Scientist: The target is a DUF4168 domain-containing protein from Cetobacterium, possibly a single domain of it. Its sequence is: MKKVVTLLFFLLVGISTFAEEGLGIIGDQDFKSVGVSQENIDNVKKIINEASSKYKMLVLDKKSIEIEVNKCILDGAEKNLPKLDELADKLGNIEAQMIKDKFRYQIAVQKYISTEQYIKAREIAIQRLQKLNDQK
The binder is a 92-residue minibinder, and this is the starting design: SKEEALAEALENLKEAYEEYEETGDEEGLVSAYFDFKDAFNDAYGTDYNFEQFANGAIALAYGADPDDWDFIDLFSLAEIVEIIILLYEAAQ
How does it sit on the target?

Colleague: Mostly through three stretches. Helix 2 lies against the target's C-terminal helix: binder Val30 and Phe34 pack around target Leu129 and Asn133, while Asp35 forms a salt bridge with target Lys136. Helix 3 brings Phe50 to target Ile25, Ile126 and Leu129, and Tyr62 to target Tyr55 and Val59. The loop from Gly63 to Phe75 then runs across the middle, where Trp69 packs on target Tyr55, Met98 and Lys102, and Leu74 on target Ile48 and Tyr105. At the start of helix 4, Glu79 pairs with target Lys56. Bear in mind that the structures are computed, and so is every effect on binding I mention: each comes from a modelled interface score, and none has been measured.

Scientist: Then take E51L/F75Y first. Glu51 is on helix 3 near target Ile126, and Phe75 is in the loop, on target Lys56. What happens?

Colleague: The pair is strongly disfavored by the calculation, so the parent sequence stays as it is. The contacts don't explain why. Leu51 packs on target Ile126, which Glu51 hardly reaches, and Tyr75 keeps Lys56 and adds target Tyr55. Elsewhere, Tyr62 loses its packing on target Tyr55, and Asp73 loses a backbone hydrogen bond to target Gly24. Local gains evidently don't guarantee a better interface.

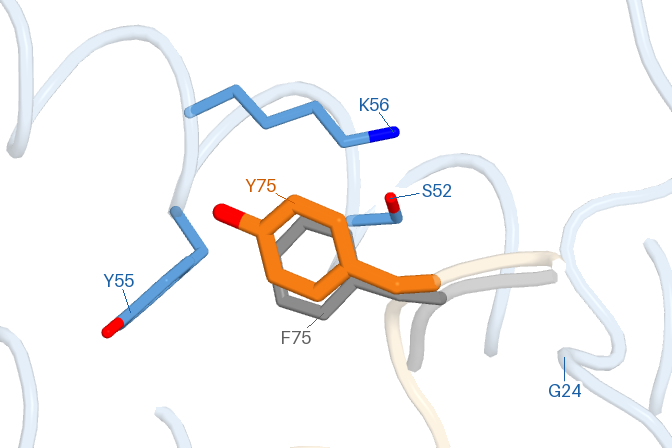
F75Y in close-up, with the old side chain gray, the new one orange and target residues Gly24, Ser52, Tyr55 and Lys56 blue. The close-ups each come from a single predicted structure, whose polar contacts are dashed; the text goes by what most predictions agree on, which may be fewer bonds.

Scientist: Next is V30R/L74T. Val30 is in the helix 2 patch against target Leu129, Leu132 and Asn133, and Leu74 is the loop residue on target Ile48 and Tyr105.

Colleague: A large predicted loss, and neither replacement is kept. The model no longer places the binder reliably, so there are no new contacts to read. A likely reason is that both replacements take greasy surface away from greasy neighbors, Val30 giving way to a charge and Leu74 to a smaller, more polar side chain. The trial can't say which matters more.

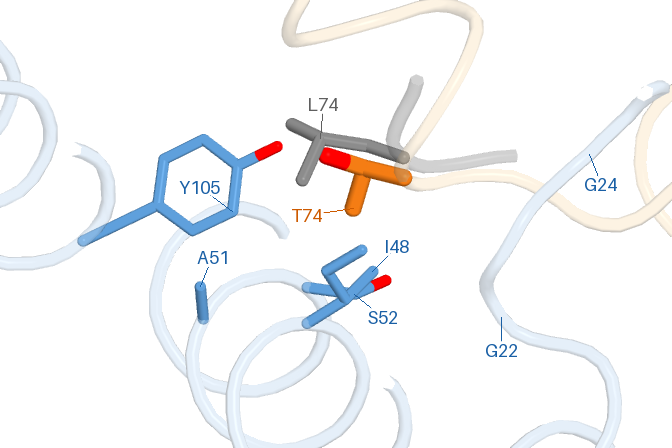
L74T in close-up, with target residues Ile48, Ser52 and Tyr105 among those drawn.

Scientist: What about E79D/I83L, both on helix 4? Glu79 has its salt bridge with target Lys56, though target Glu21 is also close. Ile83 has no steady contact.

Colleague: Predicted affinity decreases sharply, and the parent sequence is unchanged. Again the pose can't be trusted, so the fate of the salt bridge is unknown. Aspartate keeps the negative charge but is one carbon shorter, so it may reach Lys56 less well. That is only an inference, and I83L could share the blame.

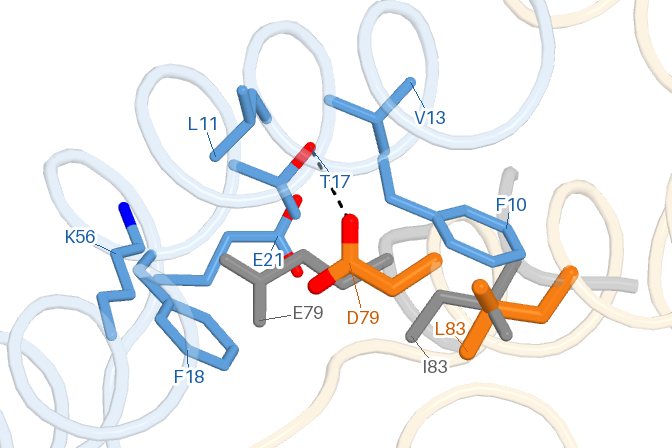
E79D and I83L in close-up, with target residues Phe10, Leu11, Glu21 and Lys56 among those drawn.

Scientist: Now two arginines, A61R/E82R. Ala61 is at the end of helix 3, just brushing target Lys63, and Glu82 on helix 4 touches nothing steadily.

Colleague: This one underperforms the parent sequence in silico, though less drastically than the earlier trials, and it is set aside. Arg61 puts a positive charge close to target Lys63, also positive, and that repulsion probably counts against it. Arg82 does find packing on target Phe9. Phe50, however, loses target Ile126, so A61R may not be the whole story.

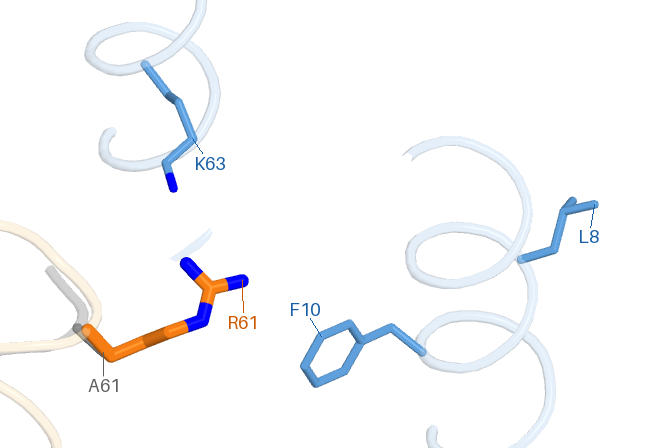
A61R in close-up, with target residues Leu8, Phe10 and Lys63.

Scientist: Y62F/I72T, then. Tyr62 packs on target Tyr55 and Val59, and its backbone hydrogen-bonds to target Lys62. Ile72, in the loop, packs on target Ile25 and Arg122 and pairs backbone to backbone with Ile25.

Colleague: The pair is predicted to be tolerated, with essentially no change, so the parent sequence stays. Phe62 keeps every contact Tyr62 had, which suggests the hydroxyl does little there. Thr72 keeps the backbone pairing and the packing on Ile25, and exchanges its packing on Arg122 for a hydrogen bond to the same residue.

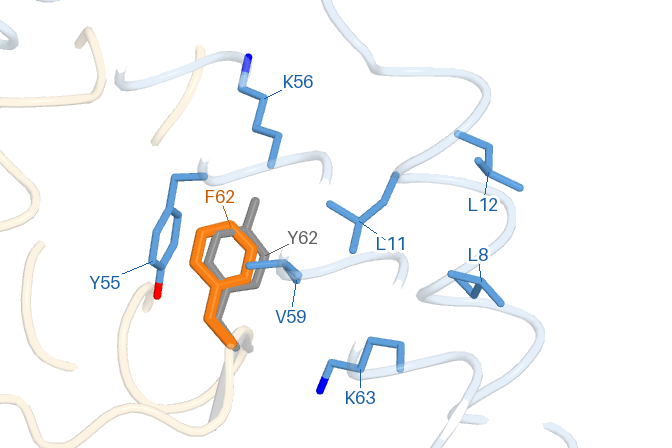
Y62F in close-up, with target residues Tyr55, Lys56 and Val59 among those drawn.

Scientist: Y62F comes up again, this time with F34Y. Phe34 is on helix 2, packed on target Leu129, Gln130 and Asn133.

Colleague: That combination outperforms the parent sequence in silico, and both replacements are carried forward. Tyr34 holds the same three target residues as Phe34, and Phe62 again matches Tyr62. One plausible reading is that a tyrosine suits a spot with both greasy and polar neighbors, since it keeps the ring and adds a hydroxyl. Still, the two changes arrive together, so F34Y can't be given the credit outright.

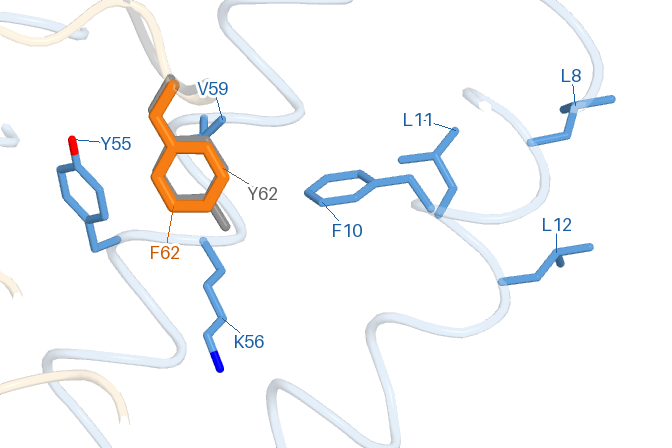
Y62F in close-up, here from the trial with F34Y, with target residues Phe10, Tyr55 and Val59 among those drawn.

Scientist: With Tyr34 and Phe62 now in the parent sequence, consider F50I/F62I, which swaps two aromatic residues on helix 3 for isoleucine.

Colleague: The calculation disfavors it heavily, and the parent sequence keeps both phenylalanines. Ile50 hardly reaches target Leu129 and no longer packs on Ile25. Ile62 still packs on target Tyr55 and Val59 but loses the backbone hydrogen bond to Lys62. The whole binder also shifts, and Ile72 gives up its backbone pairing with target Ile25. Isoleucine is probably too small to fill the space of Phe50, though the trial doesn't separate the two positions.

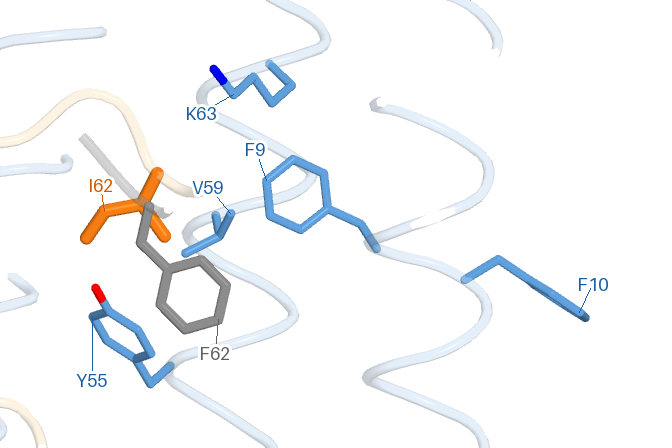
F62I in close-up, with target residues Phe10, Tyr55, Val59 and Lys63 among those drawn.

Scientist: How does F62M/E79K do? It tries a flexible side chain at 62 and reverses the charge at 79.

Colleague: It is predicted to be strongly damaging, and it goes no further. Met62 packs on target Phe18, Tyr55 and Val59, so side-chain contact isn't lacking, but the backbone bond to Lys62 is gone. Lys79 can't form a salt bridge with target Lys56, because both are positive; it packs on target Thr17 instead. That lost charge pair is a reasonable suspect, not a proven one.

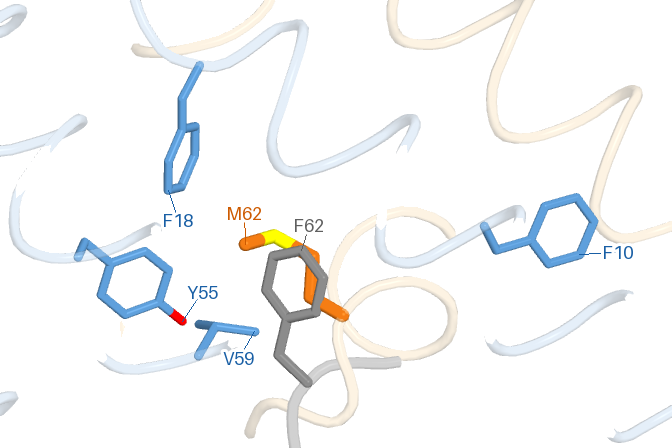
F62M in close-up, with target residues Phe10, Phe18, Tyr55 and Val59.

Scientist: Then Y34Q/E51M. Tyr34 is the residue carried forward on helix 2, and Glu51 now packs on target Ile126.

Colleague: A steep predicted loss, so Tyr34 and Glu51 remain. No dependable placement comes out of the model, which leaves the contacts unreadable. Glutamine is polar but has no ring, so it may cover target Leu129 poorly. The effect of E51M can't be told apart from that.

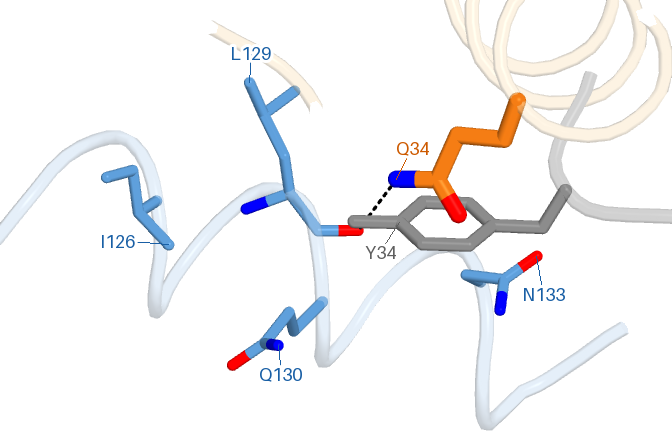
Y34Q in close-up, with target residues Ile126, Leu129, Gln130 and Asn133.

Scientist: Val30 returns in V30Q/D68Y. Asp68 is the loop residue whose backbone hydrogen-bonds to target Lys102.

Colleague: In silico it falls far below the parent sequence and is dropped. Gln30 keeps target Leu129 but loses Leu132 and Asn133, perhaps because a polar side chain suits that greasy patch less well. Tyr68 keeps the backbone bond and adds packing on target Ile99 and Lys102, yet the total is still much poorer.

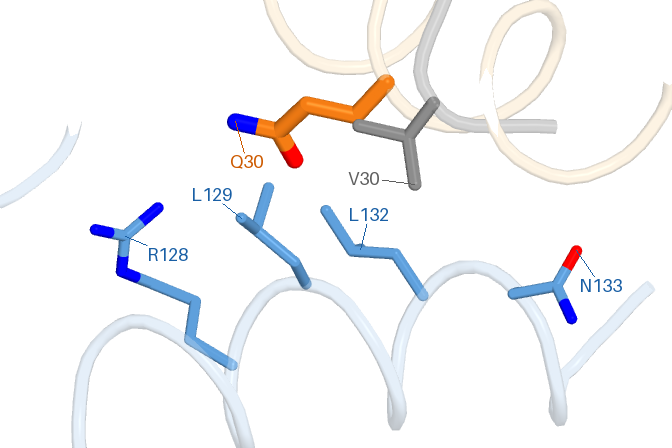
V30Q in close-up, with target residues Arg128, Leu129, Leu132 and Asn133.

Scientist: And W69R/E79K? Trp69 spans target Tyr55, Met98 and Lys102.

Colleague: Strongly disfavored, and neither replacement is retained. The modelled position of the binder is too uncertain to compare contacts. Both changes bring a positive charge near a target lysine, Lys102 for Arg69 and Lys56 for Lys79, so repulsion may contribute at either place.

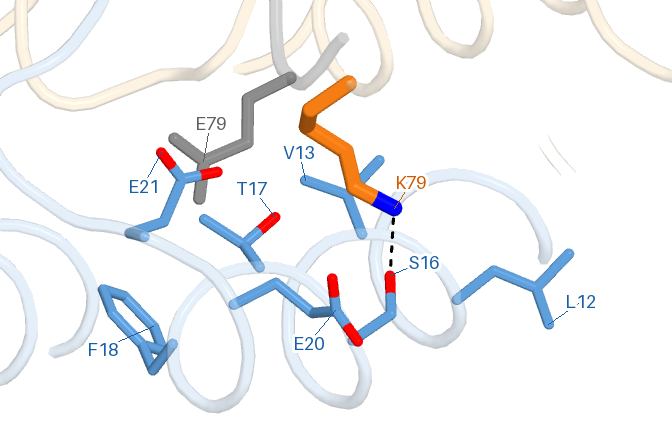
E79K in close-up, with target residues Thr17, Phe18, Glu20 and Glu21 among those drawn.

Scientist: Trp69 again, in K2P/W69S. Lys2 sits on helix 1, away from the target.

Colleague: Predicted affinity drops by a wide margin, and the parent sequence stands. Ser69 touches nothing steadily, so all the tryptophan's packing disappears, and Phe62 loses target Tyr55 as well. Serine is simply too small to cover that surface, which probably accounts for much of the loss. Pro2 has no contact before or after, but proline can disturb a helix, so it isn't cleared.

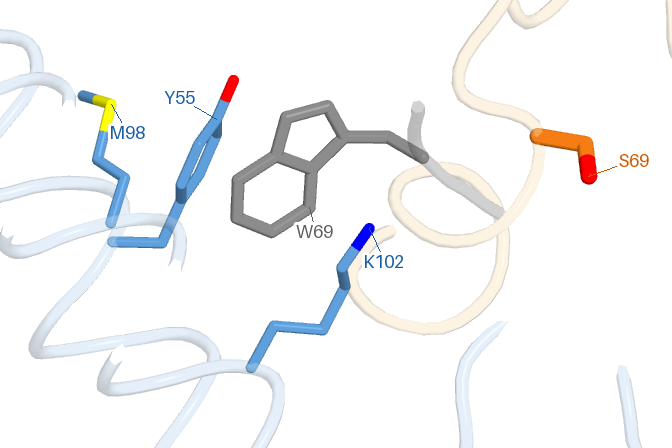
W69S in close-up, with target residues Tyr55, Met98 and Lys102.

Scientist: What of E79R/L86G? Leu86, further along helix 4, packs on target Phe10.

Colleague: The prediction is a large loss, and both original residues stay. Here too the model is unsure where the binder sits. Arg79 would face target Lys56 with like charge, while Gly86 has no side chain to offer Phe10. Either could hurt, and the trial doesn't rank them.

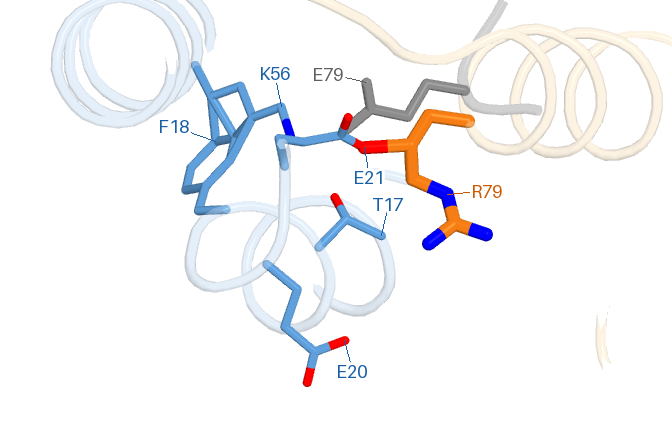
E79R in close-up, with target residues Thr17, Glu20, Glu21 and Lys56 among those drawn.

Scientist: F71L/L74V looks gentler. Phe71 packs on target Tyr55, and Leu74 on target Ser52 and Tyr105, with a backbone bond to Ser52.

Colleague: Even so, it is predicted to be severely damaging, and it is not adopted. Leu71 still packs on Tyr55, and Val74 keeps Ser52 but loses Tyr105, plausibly because valine is shorter. Around them, Trp69 loses target Met98 and Ile72 loses its backbone pairing with Ile25. The loop seems sensitive to small changes in shape.

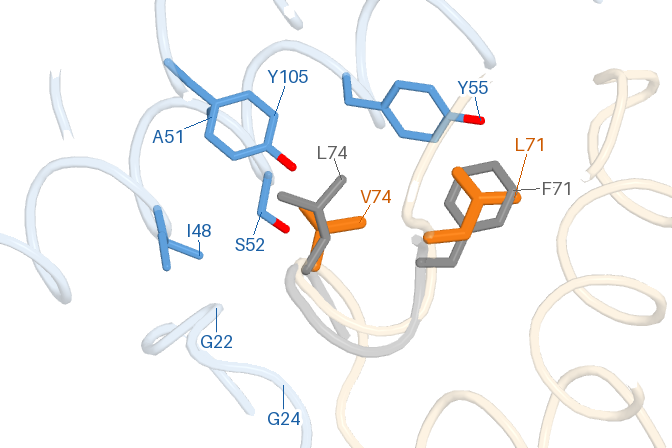
F71L and L74V in close-up, with target residues Ser52, Tyr55 and Tyr105 among those drawn.

Scientist: Now E51Y/F62V, two helix 3 positions that have both been varied before.

Colleague: The calculation favors this pair over the parent sequence, and both replacements are carried forward. The direct contacts actually thin out: Tyr51 only grazes target Ile126, and Val62 keeps Val59 and the backbone bond to Lys62 but gives up Tyr55. Meanwhile Phe50 regains Ile126, and Asp70 gains a salt bridge with target Arg122. That bridge also appears in trials that bring no gain, so it can't be the full explanation.

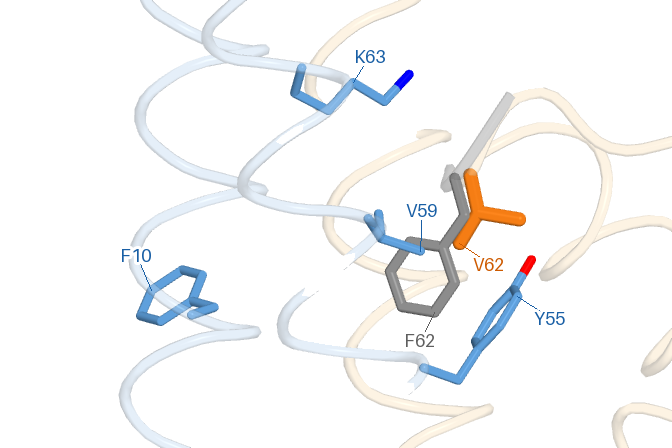
F62V in close-up, with target residues Phe10, Tyr55, Val59 and Lys63.

Scientist: From that new parent sequence, what does F71I/L86G do?

Colleague: It brings a heavy predicted loss and is rejected. Ile71 still packs on target Tyr55, but Gly86 loses Phe10 and only grazes Leu7, as expected without a side chain. Trp69 also comes away from target Tyr55 and Met98. The two causes remain entangled.

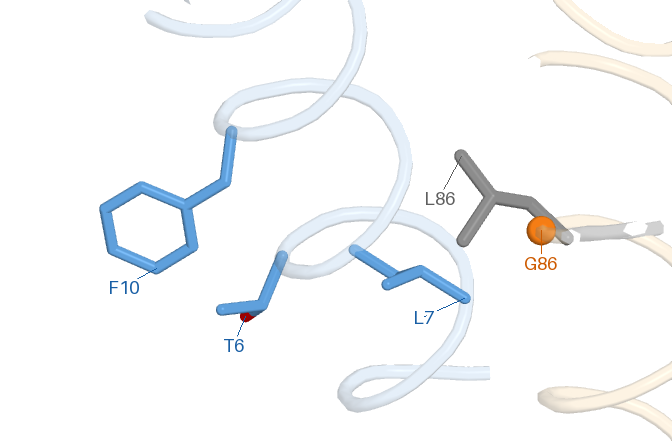
L86G in close-up, with target residues Thr6, Leu7 and Phe10.

Scientist: Which sequence is the best overall?

Colleague: The one carrying F34Y, E51Y and Y62V relative to the start. It is predicted to be far better than the starting design, with a confidently modelled interface. The full sequence is: SKEEALAEALENLKEAYEEYEETGDEEGLVSAYYDFKDAFNDAYGTDYNFYQFANGAIALAVGADPDDWDFIDLFSLAEIVEIIILLYEAAQ

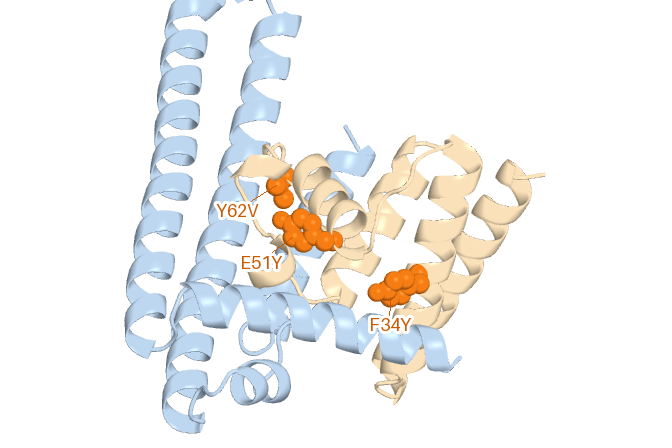
The whole final complex, with the target pale blue, the binder pale orange and the side chains that differ from the start shown as orange spheres.

Scientist: So what does this target want from a binder?

Colleague: The predictions favor a greasy, well-filled center with charges matched around it. On helix 2, they favor a small greasy residue at 30, where arginine and glutamine both sit in losing pairs, and an aromatic one at 34, with tyrosine the best supported. Phe50 looks worth keeping for target Ile25, Ile126 and Leu129. Position 62 is more permissive: tyrosine, phenylalanine and valine all appear in good company, while isoleucine and methionine appear only in poor pairs.

In the loop, they favor keeping the broad tryptophan at 69, phenylalanine at 71 and leucine at 74, since every replacement tried there belongs to a losing pair. On helix 4, a glutamate at 79 suits target Lys56, and a greasy side chain at 86 suits Phe10. What to avoid is added positive charge near target Lys56, Lys63 or Lys102, and glycine at 86. Most of this rests on paired replacements, so single changes at 34, 51, 62 and 79 would sharpen it most.